The starting design was a nanobody of 116 residues, set against a largely helical face of a VapC family toxin from an Actinomyces type II toxin-antitoxin system.

Target sequence: MIVLDTNVISEPLRPSPDAAVVQWLDKQHPDTLFITTLTVAELRAGIAALAPGRRRTVLNERIEDTVLPAFADRILPFDSAAAHSWALIQTKARAEGRPLPVMDSLIAAIAHSRGYALATRNVKDFTEVDIKILNPWRV

Starting nanobody: EVKLVESGGGLVQPGGSLRLSCAASGSIRSFIKIGWYRQTPGKQRDLVADINIRGKIKYGDSVKGRFTISRDNTKNTVYLQMNSLKPEDTAVYYCYGIRFTLVPYWGQGTQVTVSS

Computed backbone of the complex, before any changes:
Amino acid sequence: MIVLDTNVISEPLRPSPDAAVVQWLDKQHPDTLFITTLTVAELRAGIAALAPGRRRTVLNERIEDTVLPAFADRILPFDSAAAHSWALIQTKARAEGRPLPVMDSLIAAIAHSRGYALATRNVKDFTEVDIKILNPWRV
Amino acid sequence: EVKLVESGGGLVQPGGSLRLSCAASGSIRSFIKIGWYRQTPGKQRDLVADINIRGKIKYGDSVKGRFTISRDNTKNTVYLQMNSLKPEDTAVYYCYGIRFTLVPYWGQGTQVTVSS
């Protein structure tokens, strides 16, 4: 079971997606992939920030009609168990003098609380965290 | 590599029925969306129907109520039941599928001709 961070799931939406990420996603079974409500929020905020027009409409349709429905039962909330995991992650990061970006730390906490792997480009941010990290850019 | 192969096209009289099949060489469950487009000469491909991994179905406006899409995961096959066929349904029908890569896989197409 793998939680995808926002950068991983959004990579295919870019004009020239990274070939390693595309190949990695193509090898996965959809049933094993998860996203978070935080990723849903980030994707929707990104669309809302675009000017009205064809680009915004096309991206909104790809996200809302194709990508997000594929995850329906596999969109994980930030719950009490994730809050406990977040406190552990933040405590370790502070002890090491390495502040974590808030959104990345919340997503990682959800993955940690479930015992799931995290797919992310930001391997360095989580080297001291007890979580399996997968980097689709360096497979 | 995944291939999509259509079958069931042919010649039919107006008001008749056909059933198209699309077989996947790999697991059909690897597609987050799968379905059918059609194309008449000189025009772009138009959506006929698709079904996502959760079973949500979308139909093109011109086929609603006449066509039914279905999926059989055990046979790795998607079907298009076409009823009350009209001459304007004449086209090449393409199976397509999308994974998380968002790059569509296309079949070779099967001709459907509705003529008296």

Numbering runs sequentially along each chain, without an antibody scheme. All structures and binding effects were computed, not measured, and may be mistaken.

The binder's CDR3 laid Phe100 and Leu102 against hydrophobic side chains, while its Arg99, Thr101 and Tyr105 gathered around target Asp26. CDR1 and CDR2 covered target Pro30, Thr66 and Ala70, with salt bridges from binder Arg29 to target Asp31 and binder Arg54 to target Asp73. Each round altered the best design so far, called the template.

## Round 1: F100G, L102E

Against the target, the F100G and L102E form was predicted to perform far worse than the template. Binder Phe100 had packed against target Ile9, Pro30, Leu33, Ala70 and Phe71, and Leu102 against target Pro12, Leu13, Arg62 and Val67. No reliable pose remained. Removing one hydrophobic side chain and charging the other probably undermined the interface's core.

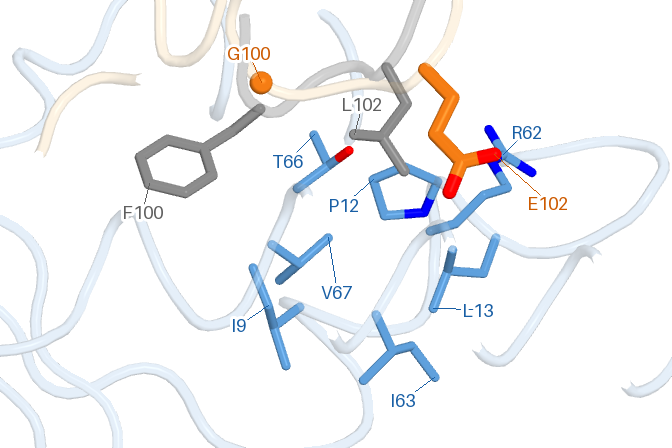
F100G and L102E overlaid on the earlier pose near target Ile9, Pro12, Leu13 and Val67, with old side chains gray, new ones orange and target residues blue. Dashes in these pictures mark polar contacts in a single prediction; the text goes by what most predictions agree on, which may be fewer bonds.

## Round 2: I32T, R54H, T101N

If tested, I32T with R54H and T101N was expected to come out behind the template. Binder Thr32 kept target Ala70 but lost Pro30 and Thr66. In the binder's CDR2, His54 traded the Asp73 salt bridge for a hydrogen bond to the target's Pro69 backbone. Binder Asn101 hydrogen-bonded to target Asp26, apparently too little to offset the losses.

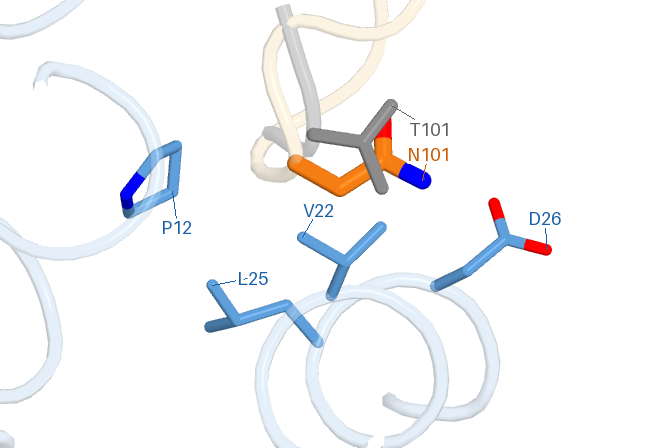
T101N beside target Val22, Leu25 and Asp26.

## Round 3: R54I

When it came to R54I, predicted binding stayed about where it was, and the template was retained. Binder residue 54 left target Ala72 and Asp73 to rest on Pro69, while binder Lys58 gained a salt bridge to target Glu61. The bridge to Asp73 therefore seemed replaceable.

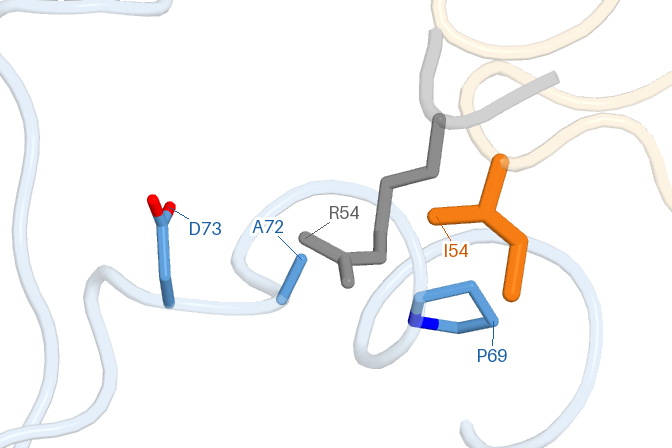
R54I near target Pro69, Ala72 and Asp73.

## Round 4: I32T, N52K

With I32T and N52K, modelled binding held roughly steady, and neither was adopted. Binder Thr32 kept target Thr66 and Ala70 but lost Pro30. Binder Asn52 had only grazed target Pro69, and lysine found no lasting partner. New CDR3 packing on target Leu25 may have balanced the losses.

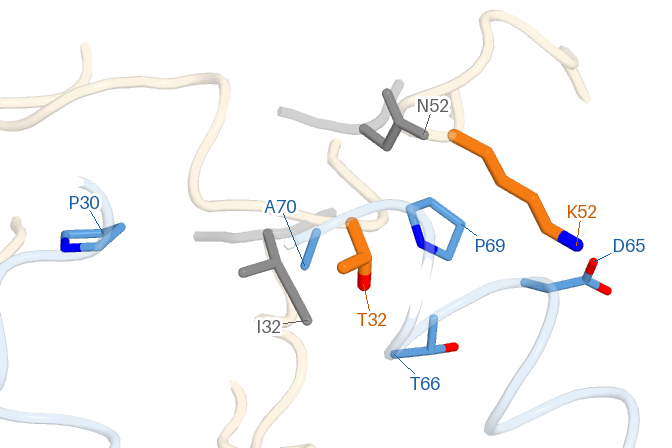
I32T and N52K near target Pro30, Thr66, Pro69 and Ala70.

## Round 5: R54K, L102K, Y105E

On the matter of R54K, L102K and Y105E, predicted binding suffered. The pose shifted, and binder Lys54 paired with target Asp65 instead of Asp73. Binder Lys102 gave up leucine's hydrophobic partners and sat near target Arg62, where like charges probably repelled. Binder Glu105 lost tyrosine's hydrogen bond to target Asp26.

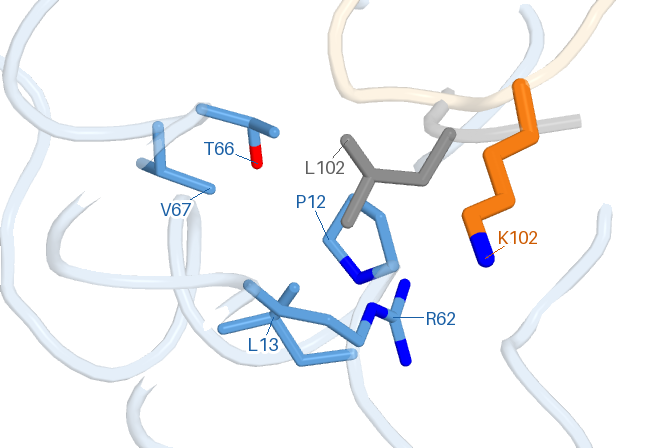
L102K among target Pro12, Leu13, Arg62 and Val67.

## Round 6: R29V, T101F

Introducing R29V and T101F sharply lowered the binder's predicted affinity. No dependable pose emerged. Valine could not reproduce binder Arg29's salt bridge to target Asp31, and phenylalanine may have been too bulky for threonine's place against target Val22 and Asp26.

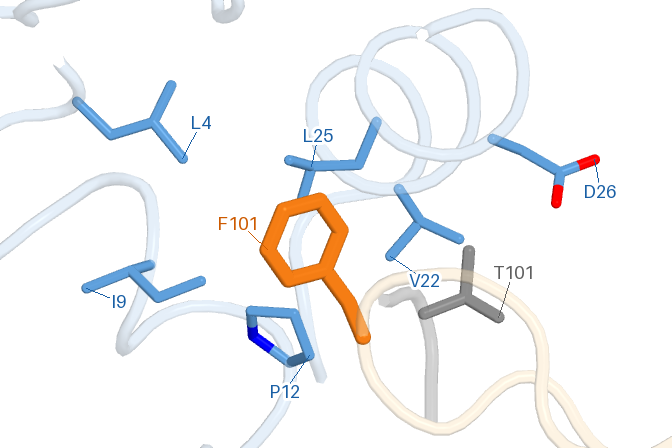
T101F overlaid on the earlier pose near target Val22, Leu25 and Asp26.

## Round 7: R29D, Y105R

Against the target, the R29D and Y105R form was predicted to perform on a par with the template, which stayed. Binder Asp29 lost the bridge to target Asp31 and only brushed His29 and Pro30. Binder Arg105 turned a hydrogen bond with target Asp26 into a salt bridge. Unless this compensated, Arg29 mattered little, casting suspicion on T101F in round 6.

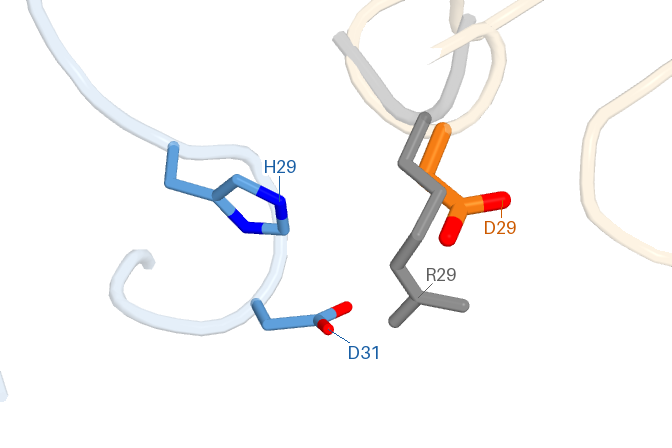
R29D near target His29 and Asp31.

## Round 8: R99V

If tested, R99V was expected to come out far behind the template. Binder Arg99 had both packed against target Asp26 and formed a salt bridge with it, and with valine no credible pose was found. This lone substitution removed length and charge together, so either could have mattered.

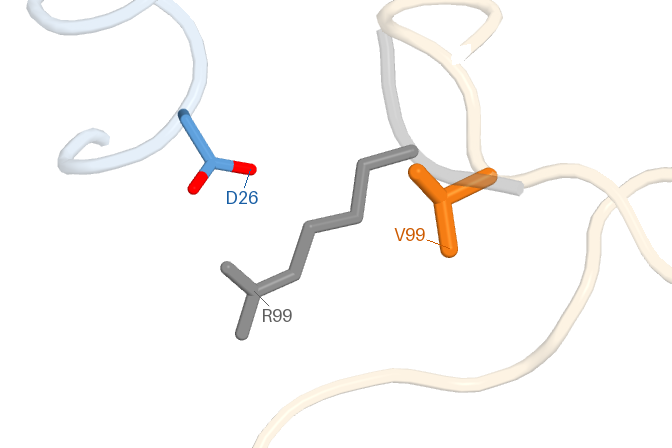
R99V beside target Asp26.

## Round 9: T101S

When it came to T101S, predicted binding got better, and this variant became the template. Binder Ser101 still packed on target Val22 and now hydrogen-bonded to Asp26 through both backbone and side chain. Shedding a methyl group plausibly allowed a closer fit. Binder Lys56 and Lys58 gained salt bridges to target Asp65 and Glu61, respectively. Binder Arg99 lost its bridge to Asp26, suggesting that this pairing was not essential.

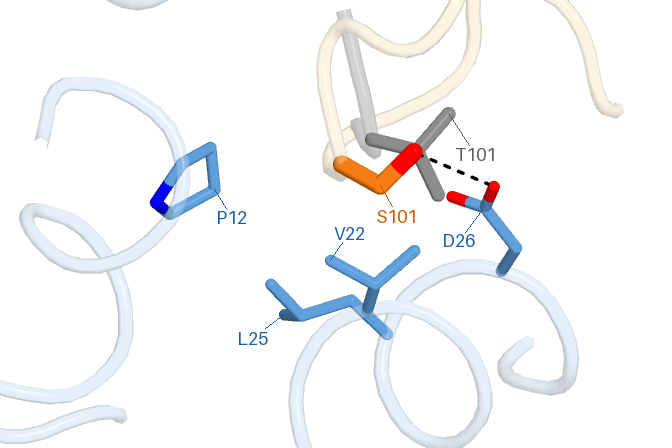
T101S beside target Val22 and Asp26.

## Round 10: F100Y, L102Y

With F100Y and L102Y, modelled binding weakened. Binder Tyr100 kept phenylalanine's packing and added a hydrogen bond to target Arg74, while binder Tyr102 lost target Arg62. The salt bridges of binder Arg29 and Lys58 also disappeared. The larger, more polar residues may have disturbed how the binder sat.

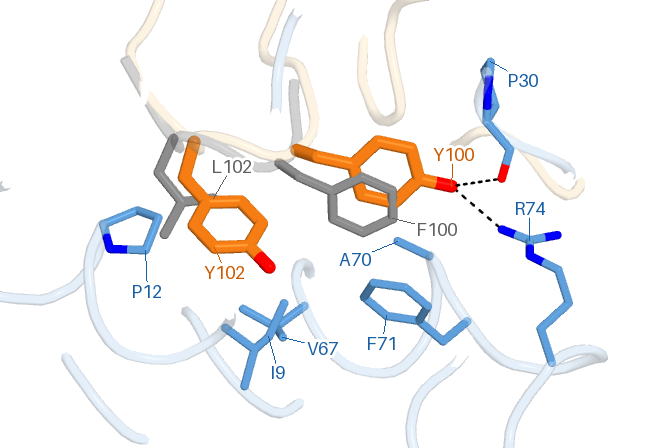
F100Y and L102Y near target Pro12, Val67, Phe71 and Arg74.

## Round 11: I32F, I98L, V103L

On the matter of I32F, I98L and V103L, predicted binding suffered. Binder Phe32 still packed on target Thr66 and Ala70, but Leu98 drew back from Thr66, and Leu103 lost valine's faint contact with target Val22. Binder Lys33 also let go of Thr66, perhaps displaced by the neighboring ring.

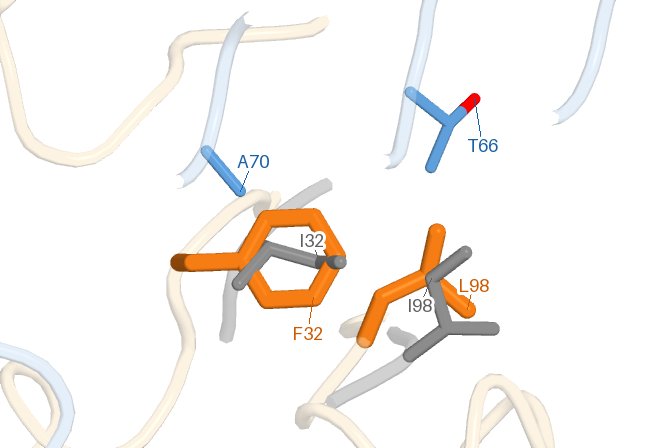
I32F and I98L near target Thr66 and Ala70.

## Round 12: S30K, I98V, F100L

Introducing S30K, I98V and F100L raised predicted affinity, and all were carried forward. Binder Ser30 had merely skimmed target Pro30, whereas the longer lysine hydrogen-bonded to the target's Lys27 backbone and packed on its His29. Binder Val98 eased away from target Thr66. Binder Leu100 covered less than phenylalanine, but kept target Leu25 and Phe71, and its backbone hydrogen-bonded to Asp26. The new hydrogen bonds may have outweighed the lost packing, though no substitution could be credited alone.

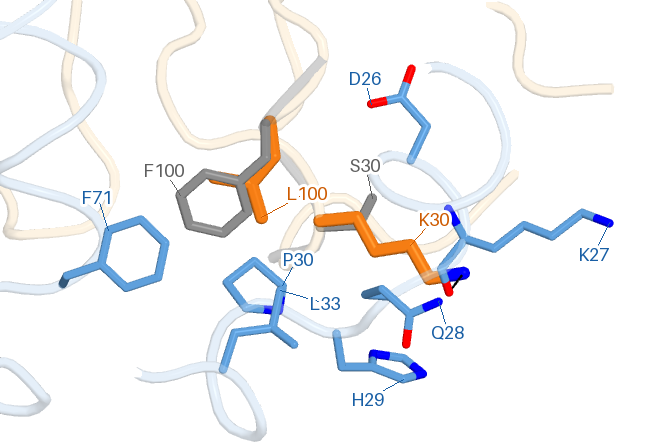
F100L and S30K near target Asp26, Lys27, His29 and Phe71.

## Round 13: K33Y, R54E, R99E

Against the target, the K33Y, R54E and R99E form was predicted to perform worse than the template. Binder Tyr33 kept lysine's packing on target Thr66 and hydrogen-bonded to the backbone there and at Asp65. Binder Glu54 paired with target Arg74 but lay near Asp73, arginine's former partner. Binder Glu99 still packed on target Asp26, now acid against acid. Repulsion was a likely cost at both sites.

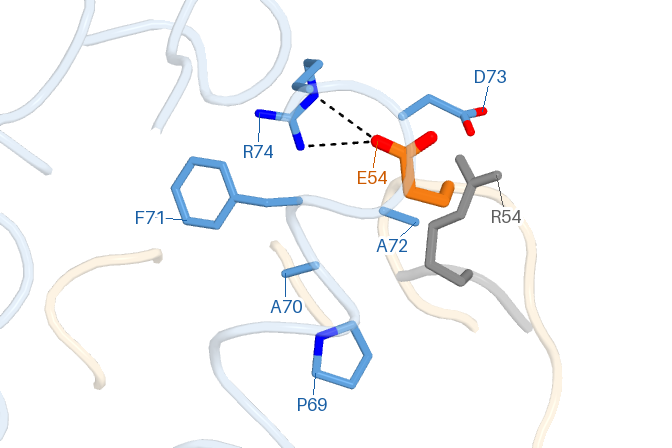
R54E near target Asp73 and Arg74.

## Round 14: K56R, R99K

If tested, K56R with R99K was expected to come out ahead of the template, which it replaced. Binder residue 56 went from grazing target Asp65 to packing on Pro69. Binder Lys99 kept the packing on target Asp26 without arginine's hydrogen bond to its backbone. Binder Arg54 now formed a salt bridge with target Asp31 and a hydrogen bond to the Ala70 backbone, a rearrangement that may explain the gain.

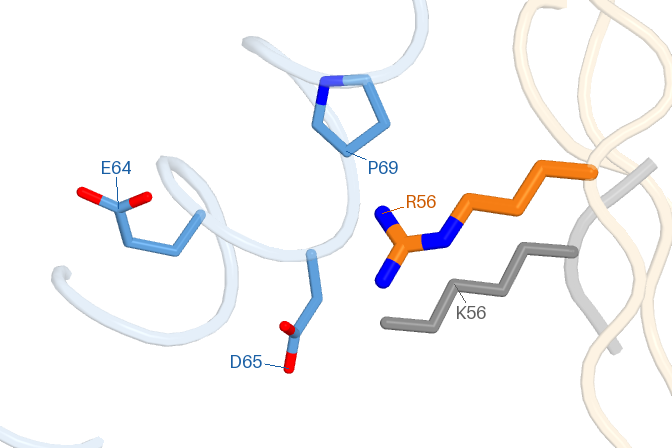
K56R near target Asp65 and Pro69.

## Round 15: R54V

When it came to R54V, predicted binding got worse. Binder Val54 only packed on target Pro69, giving up arginine's links to Asp31 and Ala70, and binder Arg56 lost Pro69. Isoleucine had been tolerated here in round 3, so arginine's value probably depended on its newly acquired partners.

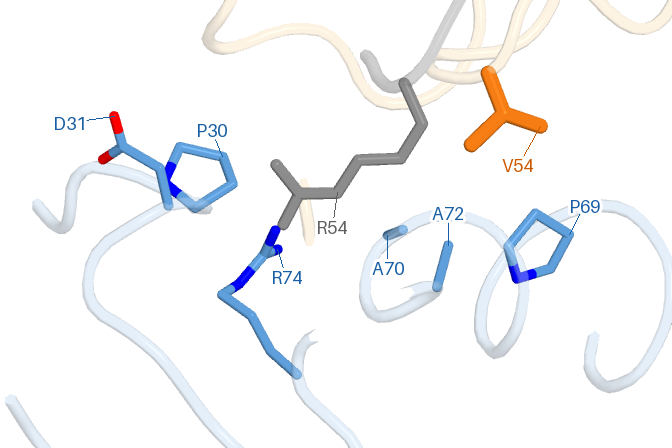
R54V near target Asp31, Pro69 and Ala70.

## Round 16: I53V, R54K, L102Y

With I53V, R54K and L102Y, modelled binding weakened greatly. Binder Val53 lost target Pro30. Binder Lys54 rested on target Pro69 and Ala72 without bonding to Asp31 or Ala70, so positive charge alone apparently could not replace arginine's guanidinium group. Binder Tyr102 left target Pro12 and Val67, touching Arg62 and Thr66.

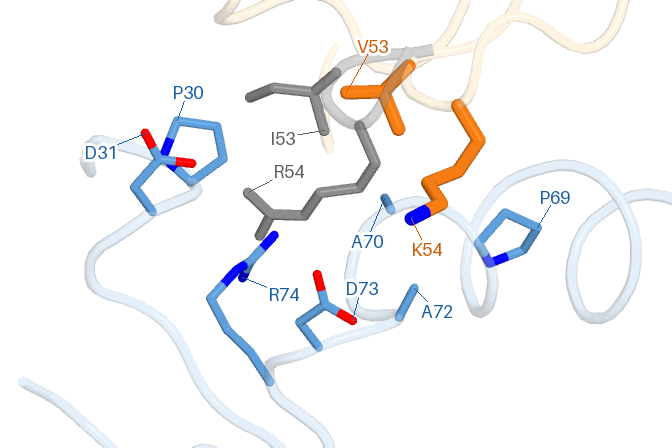
R54K and I53V near target Pro30, Asp31, Pro69 and Ala70.

## Round 17: I53V, R54D, L102F

On the matter of I53V, R54D and L102F, predicted binding suffered. This time binder Val53 kept target Pro30 and Ala70 and added Asp31. Binder Asp54 abandoned arginine's partners and paired with target Arg74, but lay close to the like-charged Asp73. Binder Phe102 traded target Pro12 for Thr66, again hinting that a ring fitted less well than leucine.

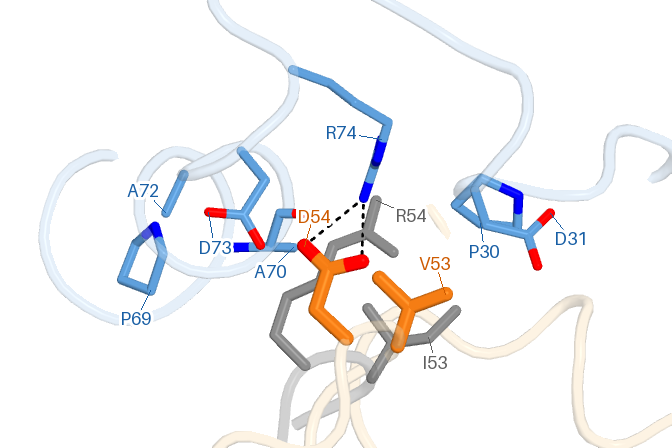
R54D and I53V near target Pro30, Asp31, Asp73 and Arg74.

## Round 18: R56I, L100I, L102N

Introducing R56I, L100I and L102N lowered predicted affinity steeply. Binder Ile56 lost target Pro69, whereas binder Ile100 kept leucine's contacts and added target Leu33. The polar Asn102 lost target Pro12 and Val67, only skimming Arg62 and Thr66. This lost packing, with binder Arg54's release of target Asp31 and Ala70, probably contributed most.

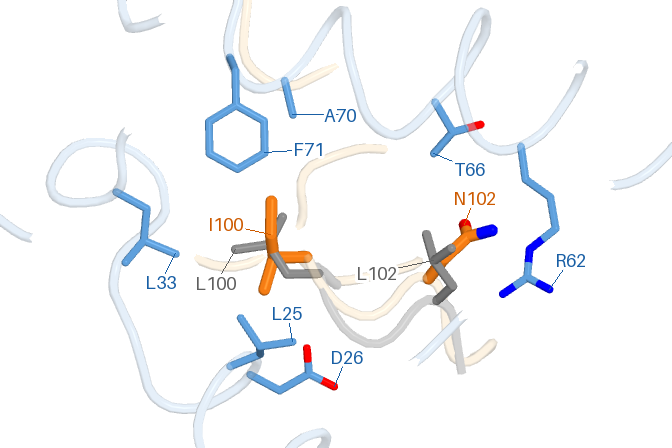
L100I and L102N near target Leu25, Leu33, Arg62 and Phe71.

## The resulting design

The best design came from round 14 and carried S30K, K56R, I98V, R99K, F100L and T101S. It was predicted to bind far better than the start, with a confidently modelled interface.

Final nanobody: EVKLVESGGGLVQPGGSLRLSCAASGSIRKFIKIGWYRQTPGKQRDLVADINIRGRIKYGDSVKGRFTISRDNTKNTVYLQMNSLKPEDTAVYYCYGVKLSLVPYWGQGTQVTVSS

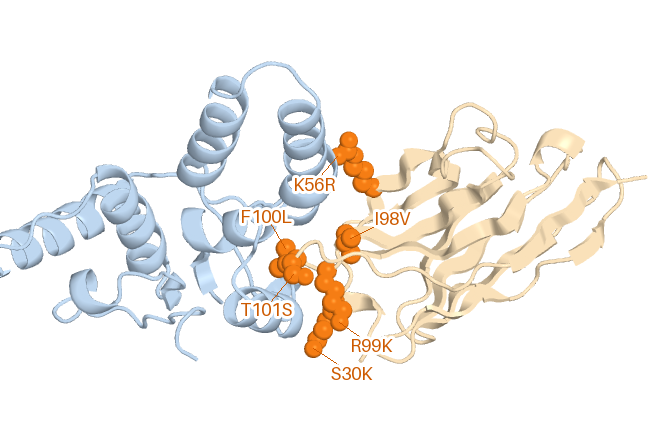
The final complex, with the target pale blue, the binder pale orange and side chains that differ from the start as orange spheres.

## What the target wanted

The predictions favored a CDR3 combining hydrophobic packing with hydrogen bonds to target Asp26. In the binder, that meant a long, basic residue at 99, a hydrophobic one such as leucine at 100 against target Leu25 and Phe71, and a small serine at 101. Leucine at 102 suited target Pro12, Val67 and Arg62. Every variant replacing it fared worse, although none changed it alone.

Around this core, the favored binder used Ile32 and Ile53 to cover target Pro30 and Ala70, Lys33 to hold target Thr66, and Lys30 to reach the target's backbone. Its Arg56 lay on target Pro69, and its Arg54 became valuable once it engaged target Asp31 and Ala70.

The predictions argued against valine at binder position 99 and, in the final setting, at 54. Less certainly, since these came in combinations, they discouraged glycine at 100, bulk at 101, charged, polar or aromatic residues at 102, and acids facing target Asp26 or Asp73.